# Editing a minibinder against ribosomal protein uL6

Our target was uL6, a protein of the large ribosomal subunit, from Myxococcia. The site combined a lysine-bearing helix, a short strand and loops rich in proline and aromatic residues.

Target sequence: MSRIGKQPIEIPEKVKVLIQGHRIKVEGPKGQLERELHSAVTVTQENAQLLVTRQDDTNESKSIHGLSRTLVSNMVHGVTHGFVRELAITGVGYRAEAKDREIHLALGFSHPVVFKLPDEVTAHTDAAKTSIKLESINKEILGETAAKIRSFRPPEPYRGKGIRYSDEVIKRKEGKSAGK

We began with a helical binder of 75 residues: DLFNFSGKESEEEQFKIARTYYAIIYYYDEKGDKEKALKYMKILYEKYAPYLINEQLKEAVEQYYGEMKEYYENQ

Every structure and binding effect here was a computed estimate that only experiment could confirm. A script chose the edits, and each trial modified the best design so far, the incumbent.

## Trial 1: Tyr22 to Lys, Glu59 to Pro, Asn74 to Gln

The binder's Tyr22, in helix 1, lay against the target's Pro154. In helix 3, Glu59 touched the target's Phe109 and hydrogen-bonded to its Ser110 backbone, while Asn74 had no steady partner.

These edits yielded a far looser predicted binder, with no reliable placement on the target. Proline may have disrupted helix 3, though no edit was isolated.

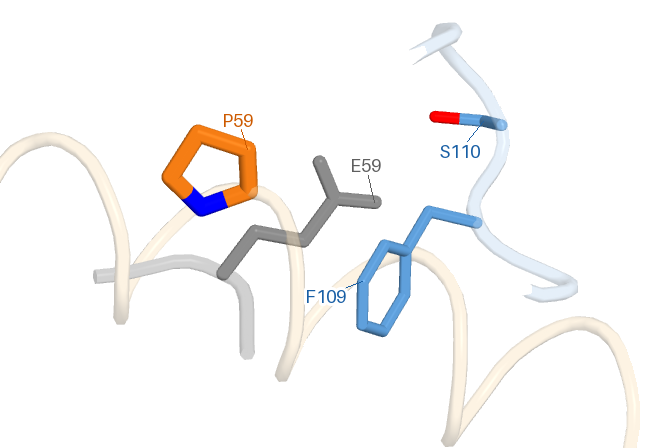
Glu59 to Pro near the target's Phe109 and Ser110, with the old side chain gray, the new orange and target residues blue. In every panel, a dashed line is a polar contact in that particular model; the text follows the consensus of the predictions, so the two can differ.

## Trial 2: Tyr22 to Leu

Here only the binder's ring against the target's Pro154 was replaced.

With this edit, the binder was predicted to grip worse, and its position was uncertain. Leucine perhaps lacked the reach or the polar tip this spot needed.

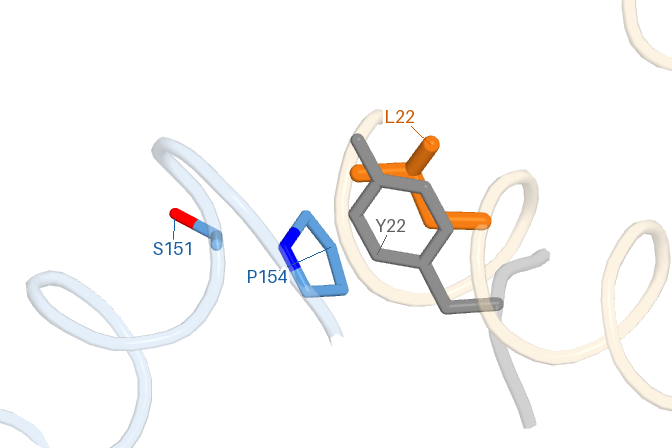
Tyr22 to Leu beside the target's Ser151 and Pro154.

## Trial 3: Lys16 to Ala, Tyr26 to Leu, Ala60 to Val

The binder's Lys16 grazed the target's Glu144. Tyr26 covered the target's Pro154 and Pro155, hydrogen-bonding to the latter's backbone, and Ala60 nestled against the target's Phe109 and Phe152.

Relative to the incumbent, predicted binding deteriorated sharply, leaving no trustworthy arrangement. Losing the tyrosine or crowding the phenylalanines could each have contributed.

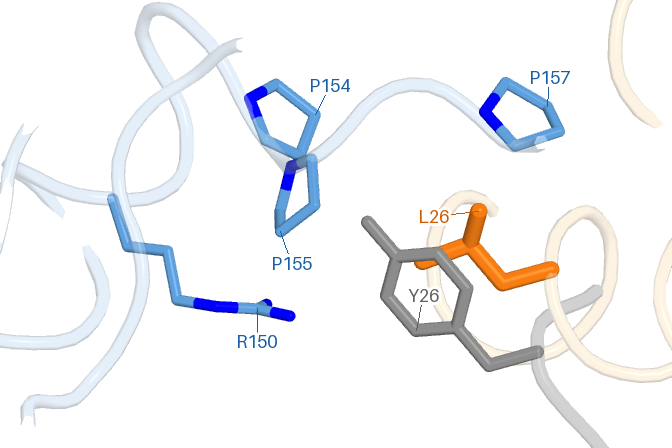
Tyr26 to Leu near the target's Pro154, Pro155 and Pro157.

## Trial 4: Glu30 to Lys

The binder's Glu30, in helix 1, had no steady contact with the target.

The variant outperformed the incumbent in predicted binding and replaced it. Lys30 only brushed the target's Lys176. The binder's Gln63 gained a hydrogen bond to the target's Gly108 backbone, while Tyr26 and Tyr64 lost proline contacts. These shifts did not clearly explain the gain.

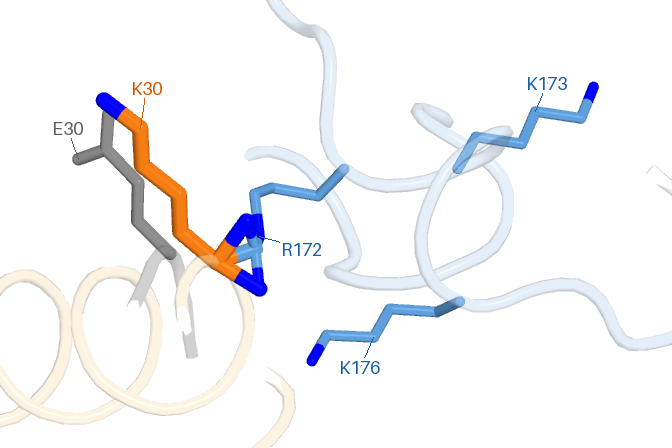
Glu30 to Lys near the target's Arg172, Lys173 and Lys176.

## Trial 5: Arg19 to Asn, Lys34 to Met, Leu57 to Asn, Glu59 to Tyr

The binder's Arg19 formed a salt bridge with the target's Glu144 and touched its Ala147. Leu57 met the target's Ser151, Glu59 bonded to its Ser110 backbone, and Lys34 had no regular partner.

This set yielded a much looser predicted binder that could not be placed reliably. Asparagine offered neither arginine's charge nor leucine's nonpolar surface, so either loss might have mattered.

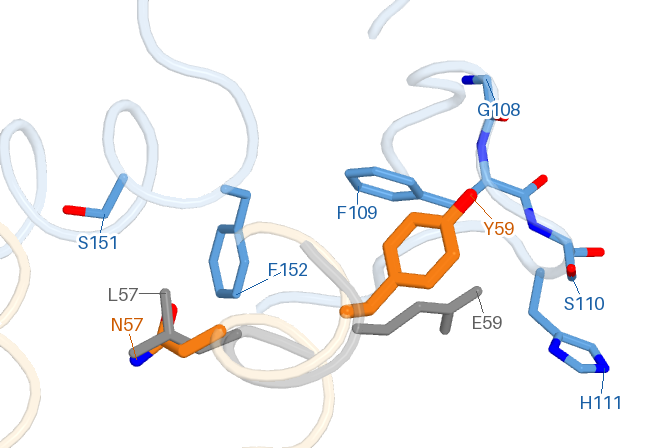
Glu59 to Tyr and Leu57 to Asn, overlaid on the earlier design's pose, near the target's Phe109, Ser110, Ser151 and Phe152.

## Trial 6: Asp29 to Ala, Tyr51 to Lys, Gln63 to Tyr

The binder's Asp29 lay against the target's Pro157. Gln63 touched the target's Phe109 and bonded to its Gly108 backbone. Tyr51, in helix 2, made no lasting contact.

With these edits, the binder was predicted to grip far better, and it became the incumbent. Ala29 met the target's Pro157 and Tyr158, Tyr63 rested on its Phe109, and Lys51 stayed free. The binder's Tyr72 also gained a hydrogen bond to the target's Tyr158. Removing a charge beside two rings and pairing two aromatics plausibly helped, but the credit was shared.

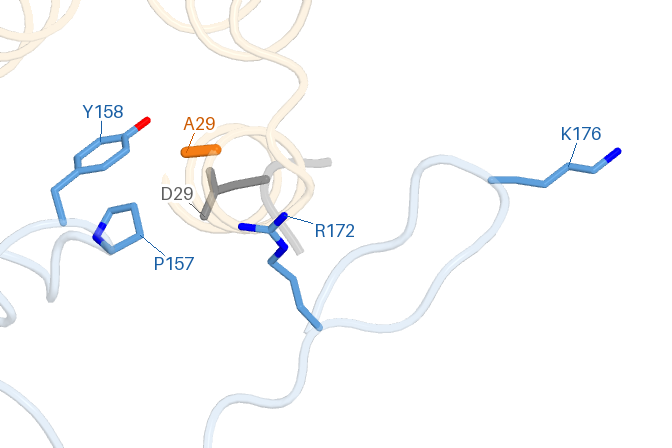
Asp29 to Ala beside the target's Pro157 and Tyr158.

## Trial 7: Glu12 to Asp, Ala18 to Val, Tyr22 to Gln, Glu59 to Gln

The binder's Glu12 formed a salt bridge with the target's Lys148, close to its like-charged Glu144. Tyr22 touched the target's Ser151 and Pro154, Glu59 skimmed its Phe109 and Ser110, and Ala18 had no steady partner.

Predicted binding improved, and all four edits were carried forward. Asp12 kept the salt bridge, and Val18 remained out of contact. Gln22 kept tyrosine's contacts and added a hydrogen bond to the target's Ser151 backbone. Gln59 settled against the target's Phe109 and bonded to its His111 backbone. Neutral amides seemed well suited to these exposed backbone groups, though neither was tested alone.

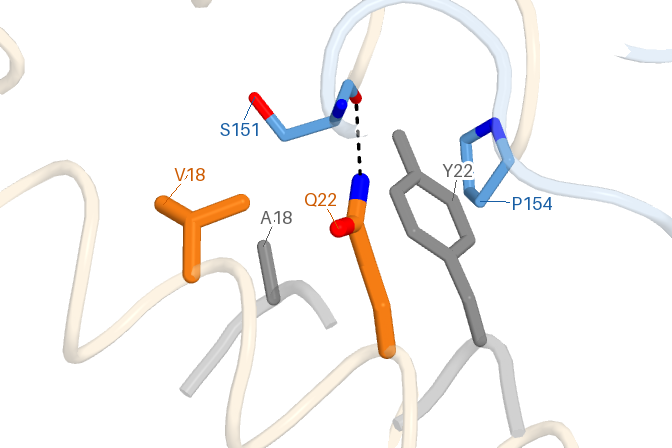
Tyr22 to Gln and Ala18 to Val, with the target's Ser151 and Pro154.

## Trial 8: Gln22 to Leu, Tyr26 to Trp, Ala60 to Trp

The binder's Gln22 held the target's Ser151 and Pro154, Tyr26 lay along its Glu156 and Pro157, and Ala60 faced its Phe109 and Phe152.

The variant fell far below the incumbent in predicted binding, with no dependable placement. Leucine could not make glutamine's hydrogen bond, and tryptophan was probably too bulky for alanine's space.

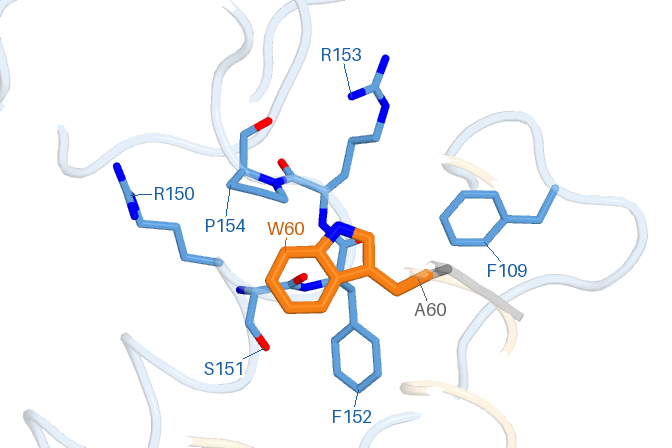
Ala60 to Trp, overlaid on the earlier design's pose, near the target's Phe109, Ser151 and Phe152.

## Trial 9: Leu38 to Met, Tyr64 to His, Gly66 to Glu

Of these binder residues, only Tyr64 had a steady contact, with the target's Glu156.

The edits yielded a tighter predicted binder, our new incumbent. None of the new side chains touched the target consistently, but the binder's Tyr63 gained hydrogen bonds to the side chain and backbone of the target's Ser110. The benefit may have been indirect, perhaps because replacing flexible glycine steadied helix 3.

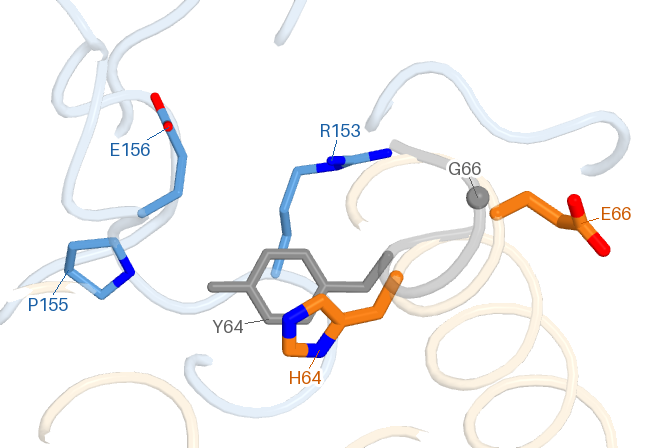
Tyr64 to His and Gly66 to Glu near the target's Arg153, Pro155 and Glu156.

## Trial 10: Phe15 to Val, Arg19 to Lys, Tyr71 to Phe

The binder's Phe15 leaned on the target's Lys148 and Phe152, while Arg19 paired with its Glu144 and touched its Ala147 and Ser151. Tyr71 met the target's Tyr158 and bonded to its Gly179 backbone.

With these edits, the binder was predicted to grip far worse, and its position was unresolved. Valine offered less surface than phenylalanine, and lysine lacked arginine's broad bonding group; either could have loosened helix 1.

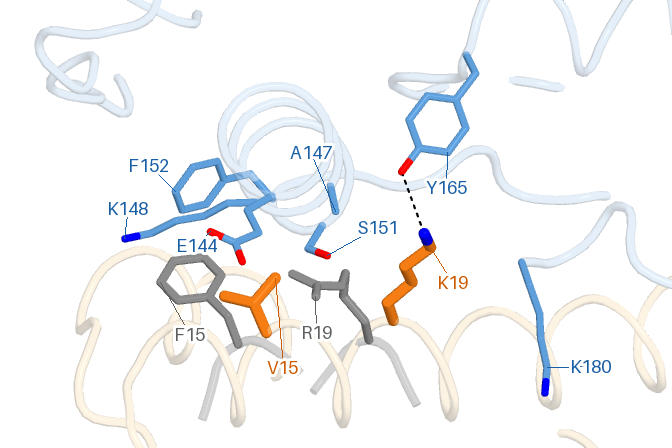
Arg19 to Lys and Phe15 to Val near the target's Glu144, Ala147, Lys148 and Phe152.

## Trial 11: Ala29 to Leu, Lys31 to Tyr, Leu57 to Tyr

The binder's Ala29 now only grazed the target's Pro157 and Tyr158, and Lys31 its Lys173. Leu57 rested against the target's Phe152.

Predicted binding deteriorated. Leu29 made fuller contact, Tyr31 stayed marginal, and Tyr57 reached the target's Ser151 and bonded to its Lys148 backbone. However, the binder's Phe15 lost the target's Phe152, suggesting that the new ring displaced a useful contact.

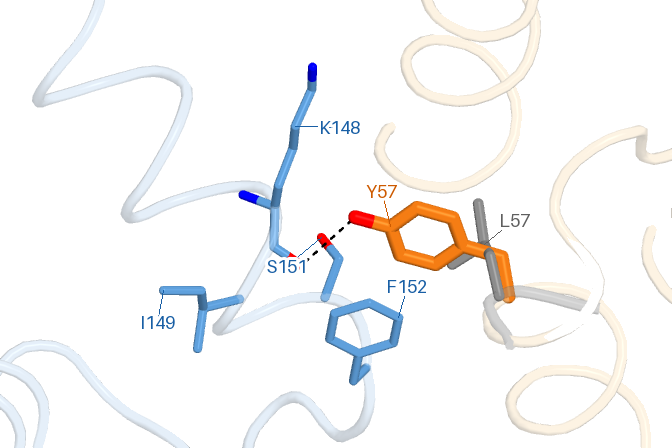
Leu57 to Tyr near the target's Lys148, Ser151 and Phe152.

## Trial 12: Ala29 to Val, Ala60 to Val, Glu67 to Asp

The binder's Ala29 skimmed the target's Pro157 and Tyr158, Ala60 sat against its Phe109 and Phe152, and Glu67 formed a salt bridge with its Arg153.

The variant greatly underperformed the incumbent in predicted binding. All three positions kept their partners, but the binder's Gln56, Leu57 and Gln59 lost contact with the target's Val114, Phe152 and Phe109, respectively. Val60 may have wedged this stretch of helix 3 away.

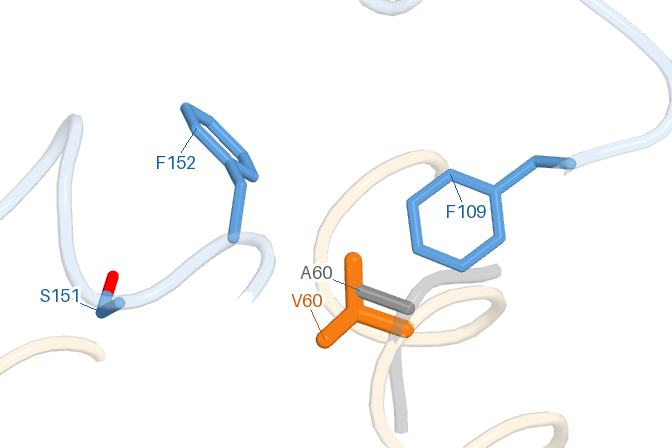
Ala60 to Val beside the target's Phe109, Ser151 and Phe152.

## Trial 13: Asp12 to Ala, Lys31 to Asp, Leu57 to Tyr, Glu67 to Asp

The binder's Asp12 and Glu67 paired with the target's Lys148 and Arg153, respectively. Lys31 brushed the target's Lys173, and Leu57 touched its Phe152.

This set yielded a looser predicted binder. Ala12 and Asp31 had no steady partners, although Asp67 added a salt bridge to the target's Arg159. Tyr57 again bonded to the target's Lys148 backbone, and the binder's Phe15 again lost the target's Phe152. That repetition cast suspicion on the tyrosine, but the missing Asp12 bridge could also have mattered.

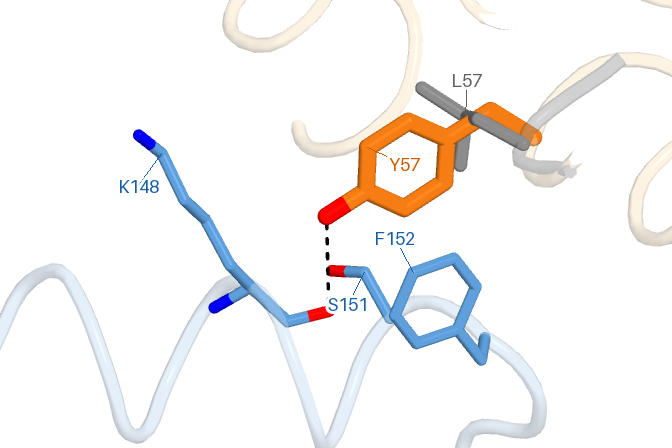
Leu57 to Tyr beside the target's Lys148, Ser151 and Phe152.

## Trial 14: Gln22 to Arg

The binder's Gln22 touched the target's Ser151 and Pro154 and bonded to that serine's backbone.

With this edit, the binder was predicted to grip worse. Arg22 kept the hydrogen bond and the proline contact, but neither it nor the binder's Arg19 still fitted closely against the target's Ser151. A long, charged side chain apparently suited this spot less than a neutral amide.

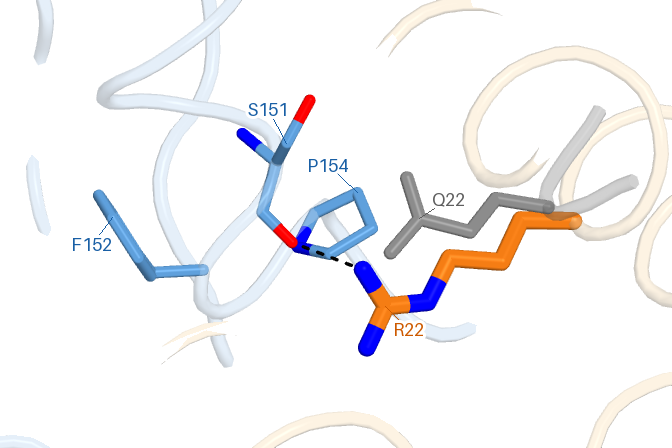
Gln22 to Arg near the target's Ser151, Phe152 and Pro154.

## Trial 15: Lys31 to Ser, Glu67 to Asp, Tyr71 to Phe

The binder's Lys31 grazed the target's Lys173, and Glu67 paired with its Arg153. Tyr71 touched the target's Tyr158 and bonded to its Gly179 backbone.

Predicted binding was essentially unchanged, so the incumbent stayed. Ser31 had no steady partner, Asp67 kept the salt bridge, and Phe71 kept the ring contact without the hydrogen bond. This tolerance suggested that the losses in trials 10 and 12 came mainly from their other edits.

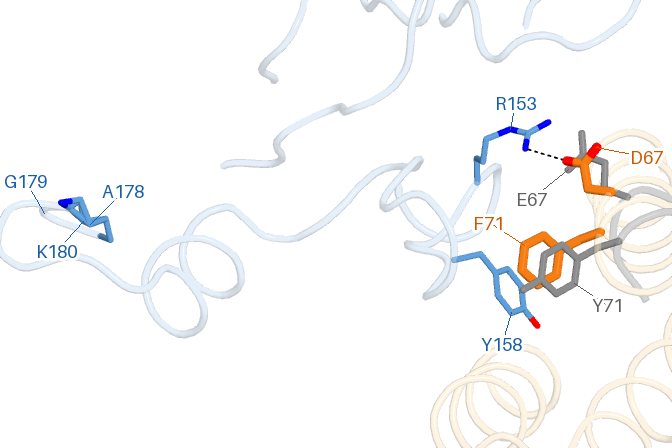
Tyr71 to Phe and Glu67 to Asp near the target's Arg153, Tyr158 and Gly179.

## The overall best design

The best design came from trial 9 and also carried the edits of trials 4, 6 and 7. Its interface was modelled confidently, and its predicted binding far exceeded the starting design's.

Final sequence: DLFNFSGKESEDEQFKIVRTYQAIIYYYAKKGDKEKAMKYMKILYEKYAPKLINEQLKQAVEYHYEEMKEYYENQ

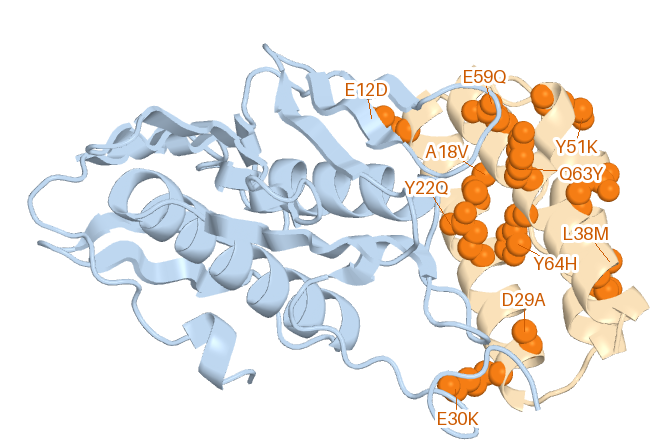
The final complex, with the target pale blue, the binder pale orange and side chains that differ from the start as orange spheres.

## What this target wanted

On binder helix 1, the predictions favored keeping Phe15 against the target's Phe152, Arg19 opposite its Glu144, an acid at position 12 opposite its Lys148, and Tyr26 along its proline loop. They preferred neutral, polar Gln22 beside the target's Ser151, small Ala29, and lysine over glutamate at position 30.

On helix 3, they favored Leu57 and small Ala60 against the target's phenylalanines, with Gln56, Gln59 and Tyr63 supplying hydrogen bonds to its backbone. Either acid at position 67 served the target's Arg153, and either tested ring at position 71 met its Tyr158.

The predictions argued against leucine or arginine at binder position 22, each tested alone. Less certainly, because those edits came in groups, they discouraged extra bulk at positions 29, 57 and 60, proline at 59, and replacing Phe15, Arg19 or Tyr26.